The target is LigA from Nocardioidaceae, possibly a single domain of it: MATYAELLDVYLREPSPESLRALREAILEAPNFRPDLEITELVAPMMSVGDYAGAVSAVHALMPGAIFSPSAHAALADAQRGLGNVEQAQRESILAQAALDSIISTGEGTESEPWSVLRTSDAYDVVLASGKTPRSQVAVGKLDRIVCTDSTVWFFDISNDFART

The starting design is a 66-residue minibinder: DEEFLVDLIYYFNLDPNDPEELKKMVKRAKKVAKKLGISEKEFAKKLEDPKKRKEMKELIKEYENE

In silico complex, binder last:
Amino acid sequence: MATYAELLDVYLREPSPESLRALREAILEAPNFRPDLEITELVAPMMSVGDYAGAVSAVHALMPGAIFSPSAHAALADAQRGLGNVEQAQRESILAQAALDSIISTGEGTESEPWSVLRTSDAYDVVLASGKTPRSQVAVGKLDRIVCTDSTVWFFDISNDFART
Amino acid sequence: DEEFLVDLIYYFNLDPNDPEELKKMVKRAKKVAKKLGISEKEFAKKLEDPKKRKEMKELIKEYENE
Repeated sequence: MATYAELLDVYLREPSPESLRALREAILEAPNFRPDLEITELVAPMMSVGDYAGAVSAVHALMPGAIFSPSAHAALADAQRGLGNVEQAQRESILAQAALDSIISTGEGTESEPWSVLRTSDAYDVVLASGKTPRSQVAVGKLDRIVCTDSTVWFFDISNDFART
Repeated sequence: DEEFLVDLIYYFNLDPNDPEELKKMVKRAKKVAKKLGISEKEFAKKLEDPKKRKEMKELIKEYENE
């Protein structure tokens, strides 16, 4: 049976709905997967005092459940830069972008074609990576609707139905 | 084994374009697996658990200080 890292590698080499679904199904079954994960809040105390090694350790303890979280890899990139590990930081930034791209690949961000995410923080990661500021979030049926300060409206599906089809 | 190498690259944050680093890490990981009496696949599965991953990393460090 393939490991989480092997499923991630397959997706990165051959991106497709099928390889993404296989990876996401495994992540959802990880014992340490958390739908309410807030990585930026978790590492903020360590980052604020320059404890970058502590931040790296904290994020690694969340793997494999967070293996394809944009926040996880962005936090690792920031912490590695703080440690002076420029090449490691760049590799983490590439993974963070790949995680964001995978979410974008699942739809159009509309009510009829929402972006599928594993957790609420992934949706916020997409909004923030797009250079937007969320203003409100409300549930609309099974979807989360996020309205941004520039009036952009995006829809996210956190039901995990994508991973089960 | 390509699968074993993928796990090592990911969990040890190895440079996939540095063949000497990869070769050294594979050699150390195989020695640890042999010492523990487990297969390379079993070693890769241990890396998936945070506590076991930490133990494997500590054991590999013992071979770095030869």

The site spans the target's N-terminal stretch, including Thr3, Tyr4, Ala5 and acidic Glu6, a patch around His60, and a helix carrying Glu87, Gln88 and Arg91. The binder meets it mainly with helix 1, the following loop and helix 3. All structures and outcomes here come from computation, not experiment. Each variant is built on and compared with the reference, the best design so far.

## Variant 1: positions 6 and 15

The binder changes are valine 6 to phenylalanine and aspartate 15 to asparagine. The valine rests against target Glu6 and Asp9, and the aspartate lies near target Glu87. Predicted affinity falls sharply. No reliable complex emerges, so contacts cannot explain the loss.

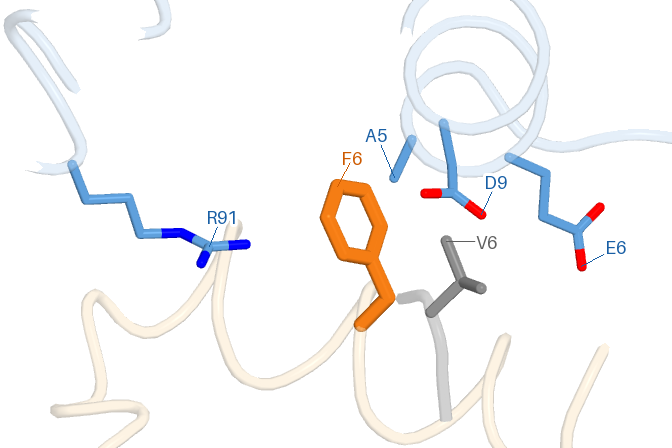
Valine 6 to phenylalanine near target Glu6 and Asp9, with the old side chain gray, the new orange and target residues blue. Dashes in these pictures mark polar contacts in a single prediction; the discussion ignores those that don't recur across predictions.

## Variant 2: positions 3 and 9

Next come glutamate 3 to alanine and isoleucine 9 to serine, both in helix 1. The glutamate presses against target Glu6, while the isoleucine has no consistent partner. This variant is expected to be a much stronger binder and becomes the reference.

The binder shifts, with its Ala3 against target Ala5 and Glu6, its Ser9 grazing target His60, and its Tyr10 gaining contact with that histidine. Relief of repulsion between the glutamates is a plausible cause, though neither change is tested alone.

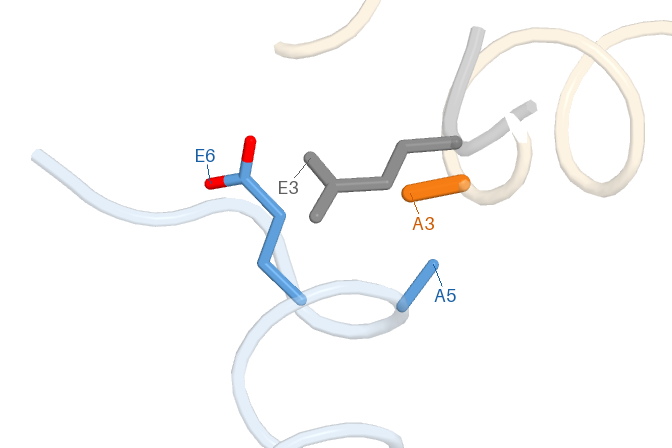
Glutamate 3 to alanine beside target Ala5 and Glu6, with the old binder overlaid on the new pose.

## Variant 3: positions 9 and 10

Serine 9 goes to leucine and tyrosine 10 to phenylalanine. The serine grazes target His60; the tyrosine contacts target His60 and Met63 and hydrogen-bonds to Glu92. The modelled interface deteriorates badly. Leucine finds no stable partner, and the phenylalanine lies against target Ala5, Leu8 and Ile67. Losing the hydroxyl may free the ring to settle elsewhere.

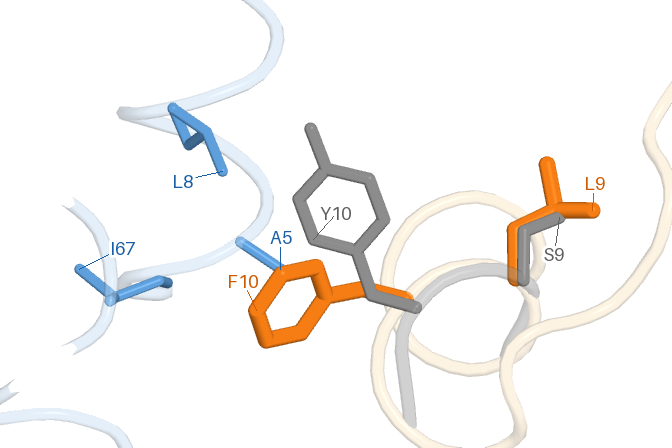
Tyrosine 10 to phenylalanine and serine 9 to leucine, with target Ala5, Leu8 and Ile67.

## Variant 4: positions 10 and 48

Here tyrosine 10 changes to glutamate and glutamate 48 to leucine. The tyrosine engages target His60, Met63 and Glu92. Binder Glu48, in helix 3, lies against target Thr3, Tyr4 and Pro64 and hydrogen-bonds to the Tyr4 backbone. The predicted loss is large, with no dependable placement. An acid near target Glu92 and the missing backbone bond could both hurt.

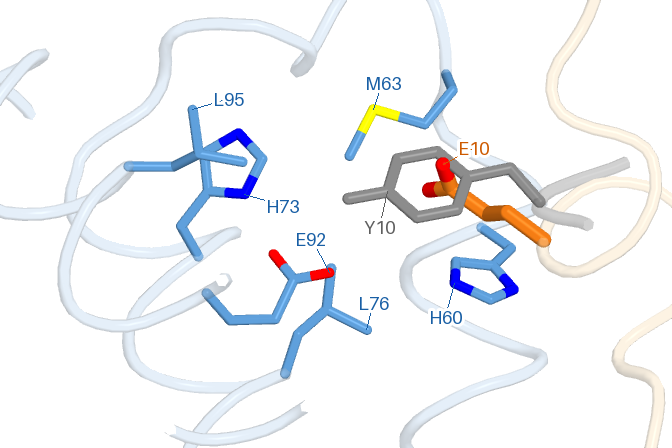
Tyrosine 10 to glutamate, overlaid on the earlier pose near target His60, Met63 and Glu92.

## Variant 5: positions 45 and 48

Lysine 45 to arginine is paired with glutamate 48 to phenylalanine. The originals bond to the target backbone at Ala2 and Tyr4, respectively. By the model, this variant is far less likely to bind. Its position is uncertain, perhaps because phenylalanine cannot replace the carboxylate's hydrogen bond.

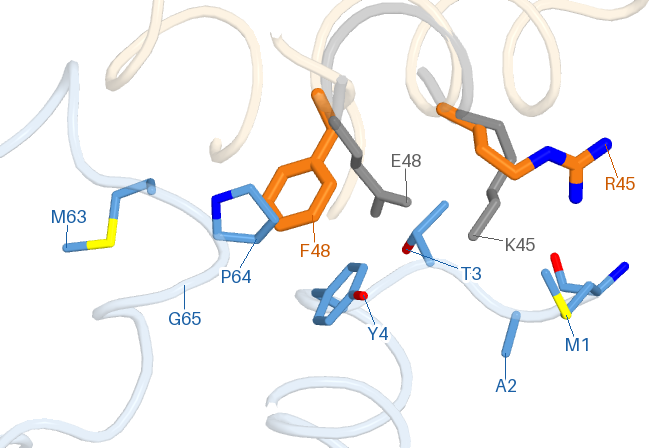
Glutamate 48 to phenylalanine and lysine 45 to arginine, overlaid on the earlier pose near target Ala2, Thr3 and Tyr4.

## Variant 6: positions 41 and 48

Lysine 41, which forms a salt bridge with target Glu6, changes to glutamine, and glutamate 48, bonded to target Tyr4, to aspartate. Predicted affinity drops steeply. In a shifted pose, the glutamine only brushes target Met1, while the aspartate touches Tyr4 without the backbone bond. The shorter acid may lack reach, though the lost salt bridge could also matter.

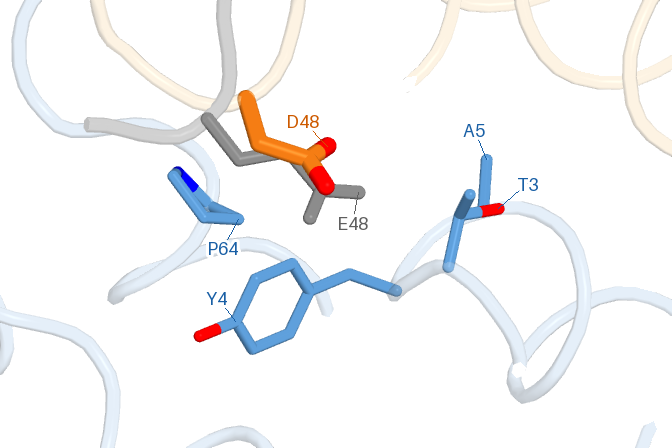
Glutamate 48 to aspartate, with target Thr3, Tyr4, Ala5 and Pro64.

## Variant 7: hydrophobic residues at 41 and 48

The same partners of target Glu6 and Tyr4 change again: lysine 41 to isoleucine and glutamate 48 to leucine. A much weaker binder is expected, and no convincing complex forms. Presumably the loss reflects hydrocarbon side chains being unable to make either polar interaction.

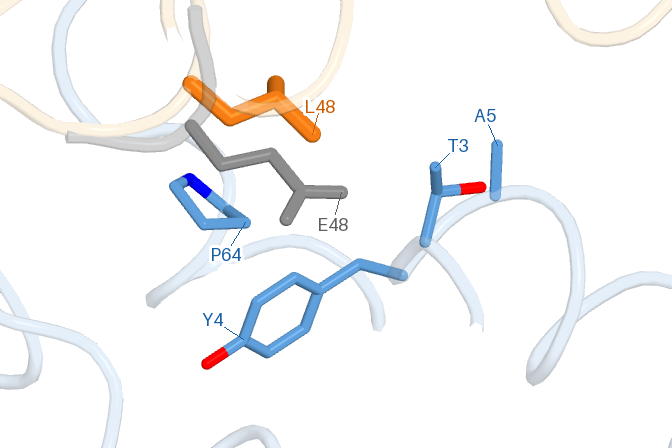
Glutamate 48 to leucine, overlaid on the earlier pose near target Thr3, Tyr4 and Pro64.

## Variant 8: positions 3 and 6

Alanine 3 goes to tyrosine and valine 6 to phenylalanine. The alanine touches target Ala5 and Glu6, while the valine now lacks a steady contact. Predicted affinity rises, making this the reference.

The pose moves again. Binder Tyr3 leans on target Glu6, and the phenylalanine reaches target Ala5 and Leu8. Binder Ser9 and Asn13 gain hydrogen bonds to target Arg91 and Gln80, respectively. Added hydrophobic packing may help, but Phe6 also features in variant 1's loss, so any benefit probably depends on the surrounding sequence.

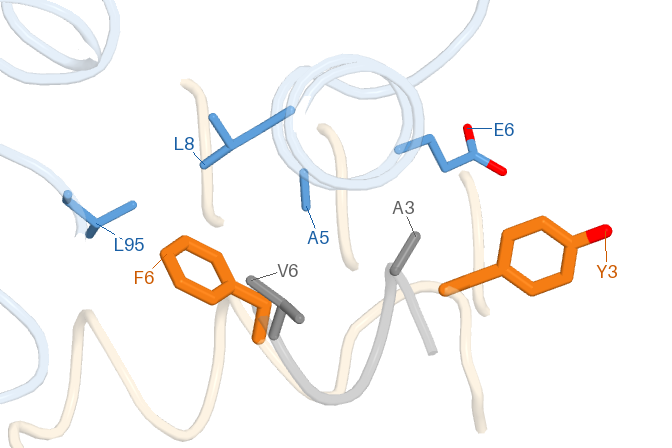
Alanine 3 to tyrosine and valine 6 to phenylalanine, with target Ala5, Glu6 and Leu8.

## Variant 9: positions 15 and 41

This variant takes aspartate 15 to glutamate and lysine 41 to asparagine. The aspartate sits against target Glu87, and the lysine pairs with target Glu6. A heavy predicted loss follows, without a trustworthy pose. Removing the salt bridge or extending an acid toward Glu87 could be responsible.

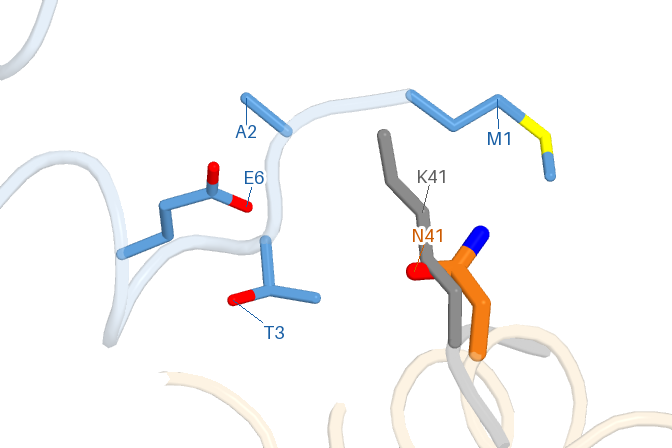
Lysine 41 to asparagine, with target Met1, Thr3 and Glu6.

## Variant 10: positions 3 and 13

Tyrosine 3, resting on target Glu6, changes to phenylalanine, and asparagine 13, a loop residue bonded to target Gln80 and Gln88, to methionine. The model finds binding much less likely and cannot place the binder reliably. Loss of the amide's bond to Gln80 is one possible reason.

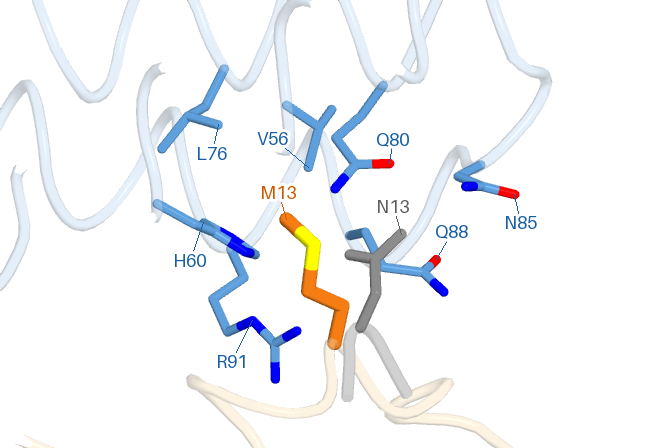
Asparagine 13 to methionine, overlaid on the earlier pose near target His60, Gln80 and Gln88.

## Variant 11: positions 14 and 45

The changes are leucine 14 to phenylalanine and lysine 45 to glutamine. The leucine's backbone bonds to target Arg91, and the lysine bonds to the backbone of target Met1. Predicted affinity is essentially unchanged, so the reference stays. Phenylalanine skims target Gln88, while glutamine preserves the Met1 bond, suggesting that this contact needs no charge.

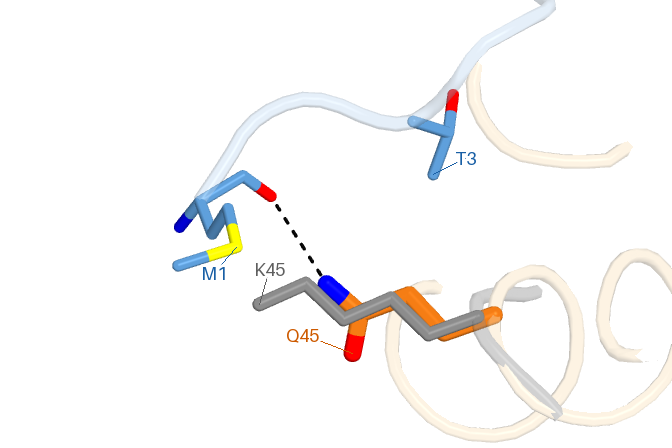
Lysine 45 to glutamine, with target Met1 and Thr3.

## Variant 12: positions 9 and 41

Serine 9 goes to valine and lysine 41 to glutamine. The serine holds target Arg91 through both backbone and side chain, and the lysine pairs with target Glu6. This is expected to be a far weaker binder. No clear pose results, plausibly because both a hydroxyl bond and a salt bridge are removed.

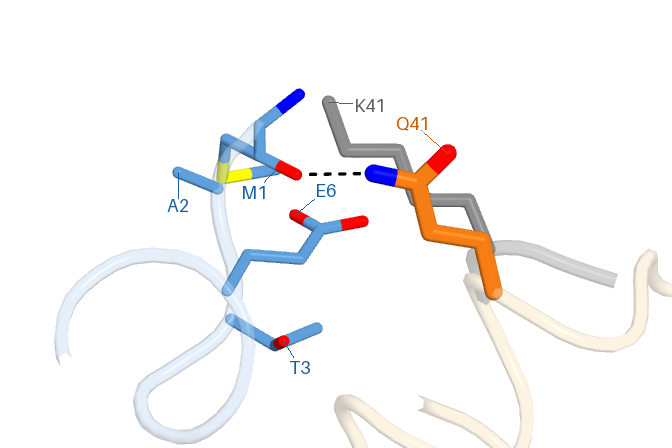
Lysine 41 to glutamine, with target Met1, Thr3 and Glu6.

## Variant 13: positions 3 and 7

Tyrosine 3 returns to alanine, and aspartate 7 changes to threonine. The tyrosine contacts target Glu6, while the aspartate just reaches target Ala5. The modelled interface improves, and both changes carry forward.

Alanine fits against target Ala5 and Glu6, and threonine remains a marginal contact. Less bulk or less negative charge near Glu6 may help, but the two effects cannot be separated.

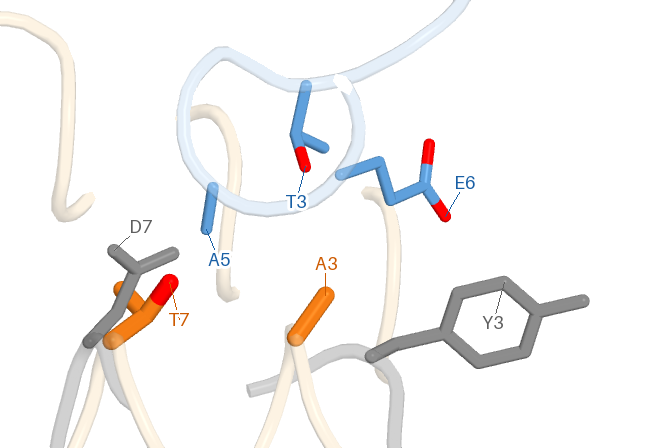
Tyrosine 3 to alanine and aspartate 7 to threonine, with target Thr3, Ala5 and Glu6.

## Variant 14: positions 17 and 48

Asparagine 17 to histidine accompanies glutamate 48 to serine. The asparagine bonds to target Glu87, and the glutamate to the backbone of target Tyr4 and Ala5. Predicted affinity falls a long way, leaving the pose unresolved. Serine is probably too short for those backbone bonds, although the histidine may contribute.

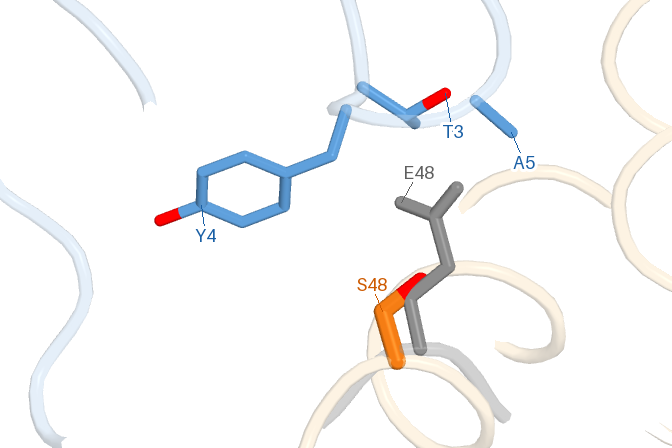
Glutamate 48 to serine, with target Thr3, Tyr4 and Ala5.

## Variant 15: positions 6 and 13

Phenylalanine 6, against target Leu8, goes to alanine, and asparagine 13, bonded to target Gln80 and Gln88, to isoleucine. The modelled interface deteriorates markedly. Alanine hardly reaches target Ala5, and isoleucine meets target His60 and Gln88 without hydrogen bonds. Lost ring packing and lost polar bonds are both plausible causes.

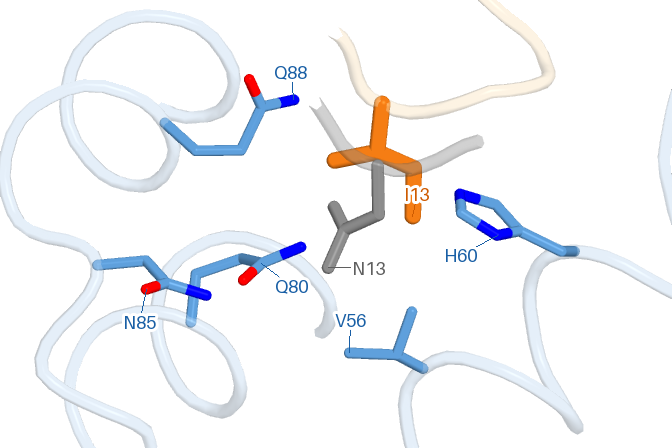
Asparagine 13 to isoleucine, with target His60, Gln80 and Gln88.

## Variant 16: positions 11 and 16

Tyrosine 11 changes to methionine and proline 16 to glutamate. The tyrosine covers target Met63, and the proline nestles against target Glu87, Gln88 and Arg91. The result is a large predicted loss. Glutamate gains a salt bridge to Arg91, but methionine scarcely contacts Met63, and binder Tyr10 loses its bond to target Glu92. The new charge pair apparently cannot make up for the lost contacts.

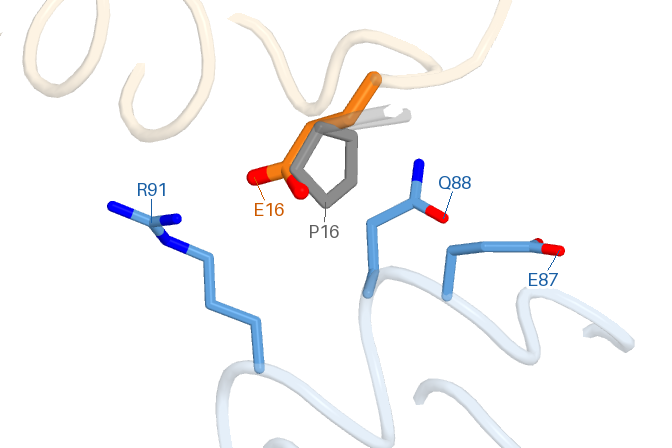
Proline 16 to glutamate, with target Glu87, Gln88 and Arg91.

## What the predictions favor

The best design is variant 13, expected to be a much stronger binder than the start: DEAFLFTLSYYFNLDPNDPEELKKMVKRAKKVAKKLGISEKEFAKKLEDPKKRKEMKELIKEYENE

It carries glutamate 3 to alanine, valine 6 to phenylalanine, aspartate 7 to threonine and isoleucine 9 to serine, and its interface is confidently modelled.

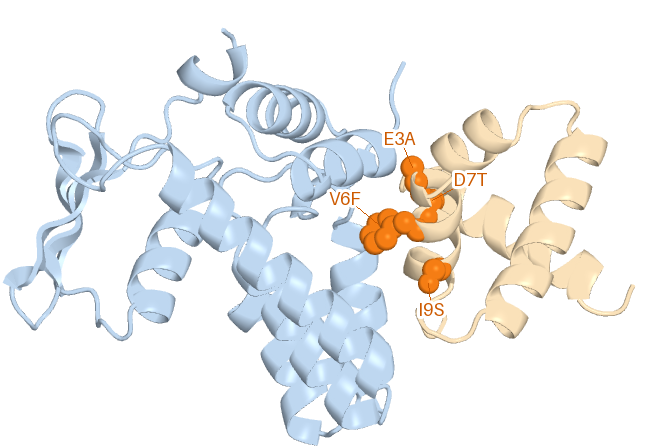
The final complex, with the target pale blue, the binder pale orange and side chains that differ from the start as orange spheres.

Because the changes come in pairs, individual preferences are inferences. In binder helix 1, the predictions favor small, uncharged residues at 3 and 7, phenylalanine at 6 against target Leu8, serine at 9 for target Arg91, and tyrosines at 10 and 11 for target Glu92 and Met63. In the loop, they favor an amide at 13 for target Gln80 and proline at 16.

In helix 3, they favor lysine at 41 opposite target Glu6, a hydrogen-bond donor at 45, and glutamate at 48 to reach the target backbone at Tyr4 and Ala5. They argue against adding acids near target Glu6, trading hydrogen-bonding side chains for hydrophobic ones, and replacing binder Lys41 or Glu48, since every variant altering either shows a large predicted loss.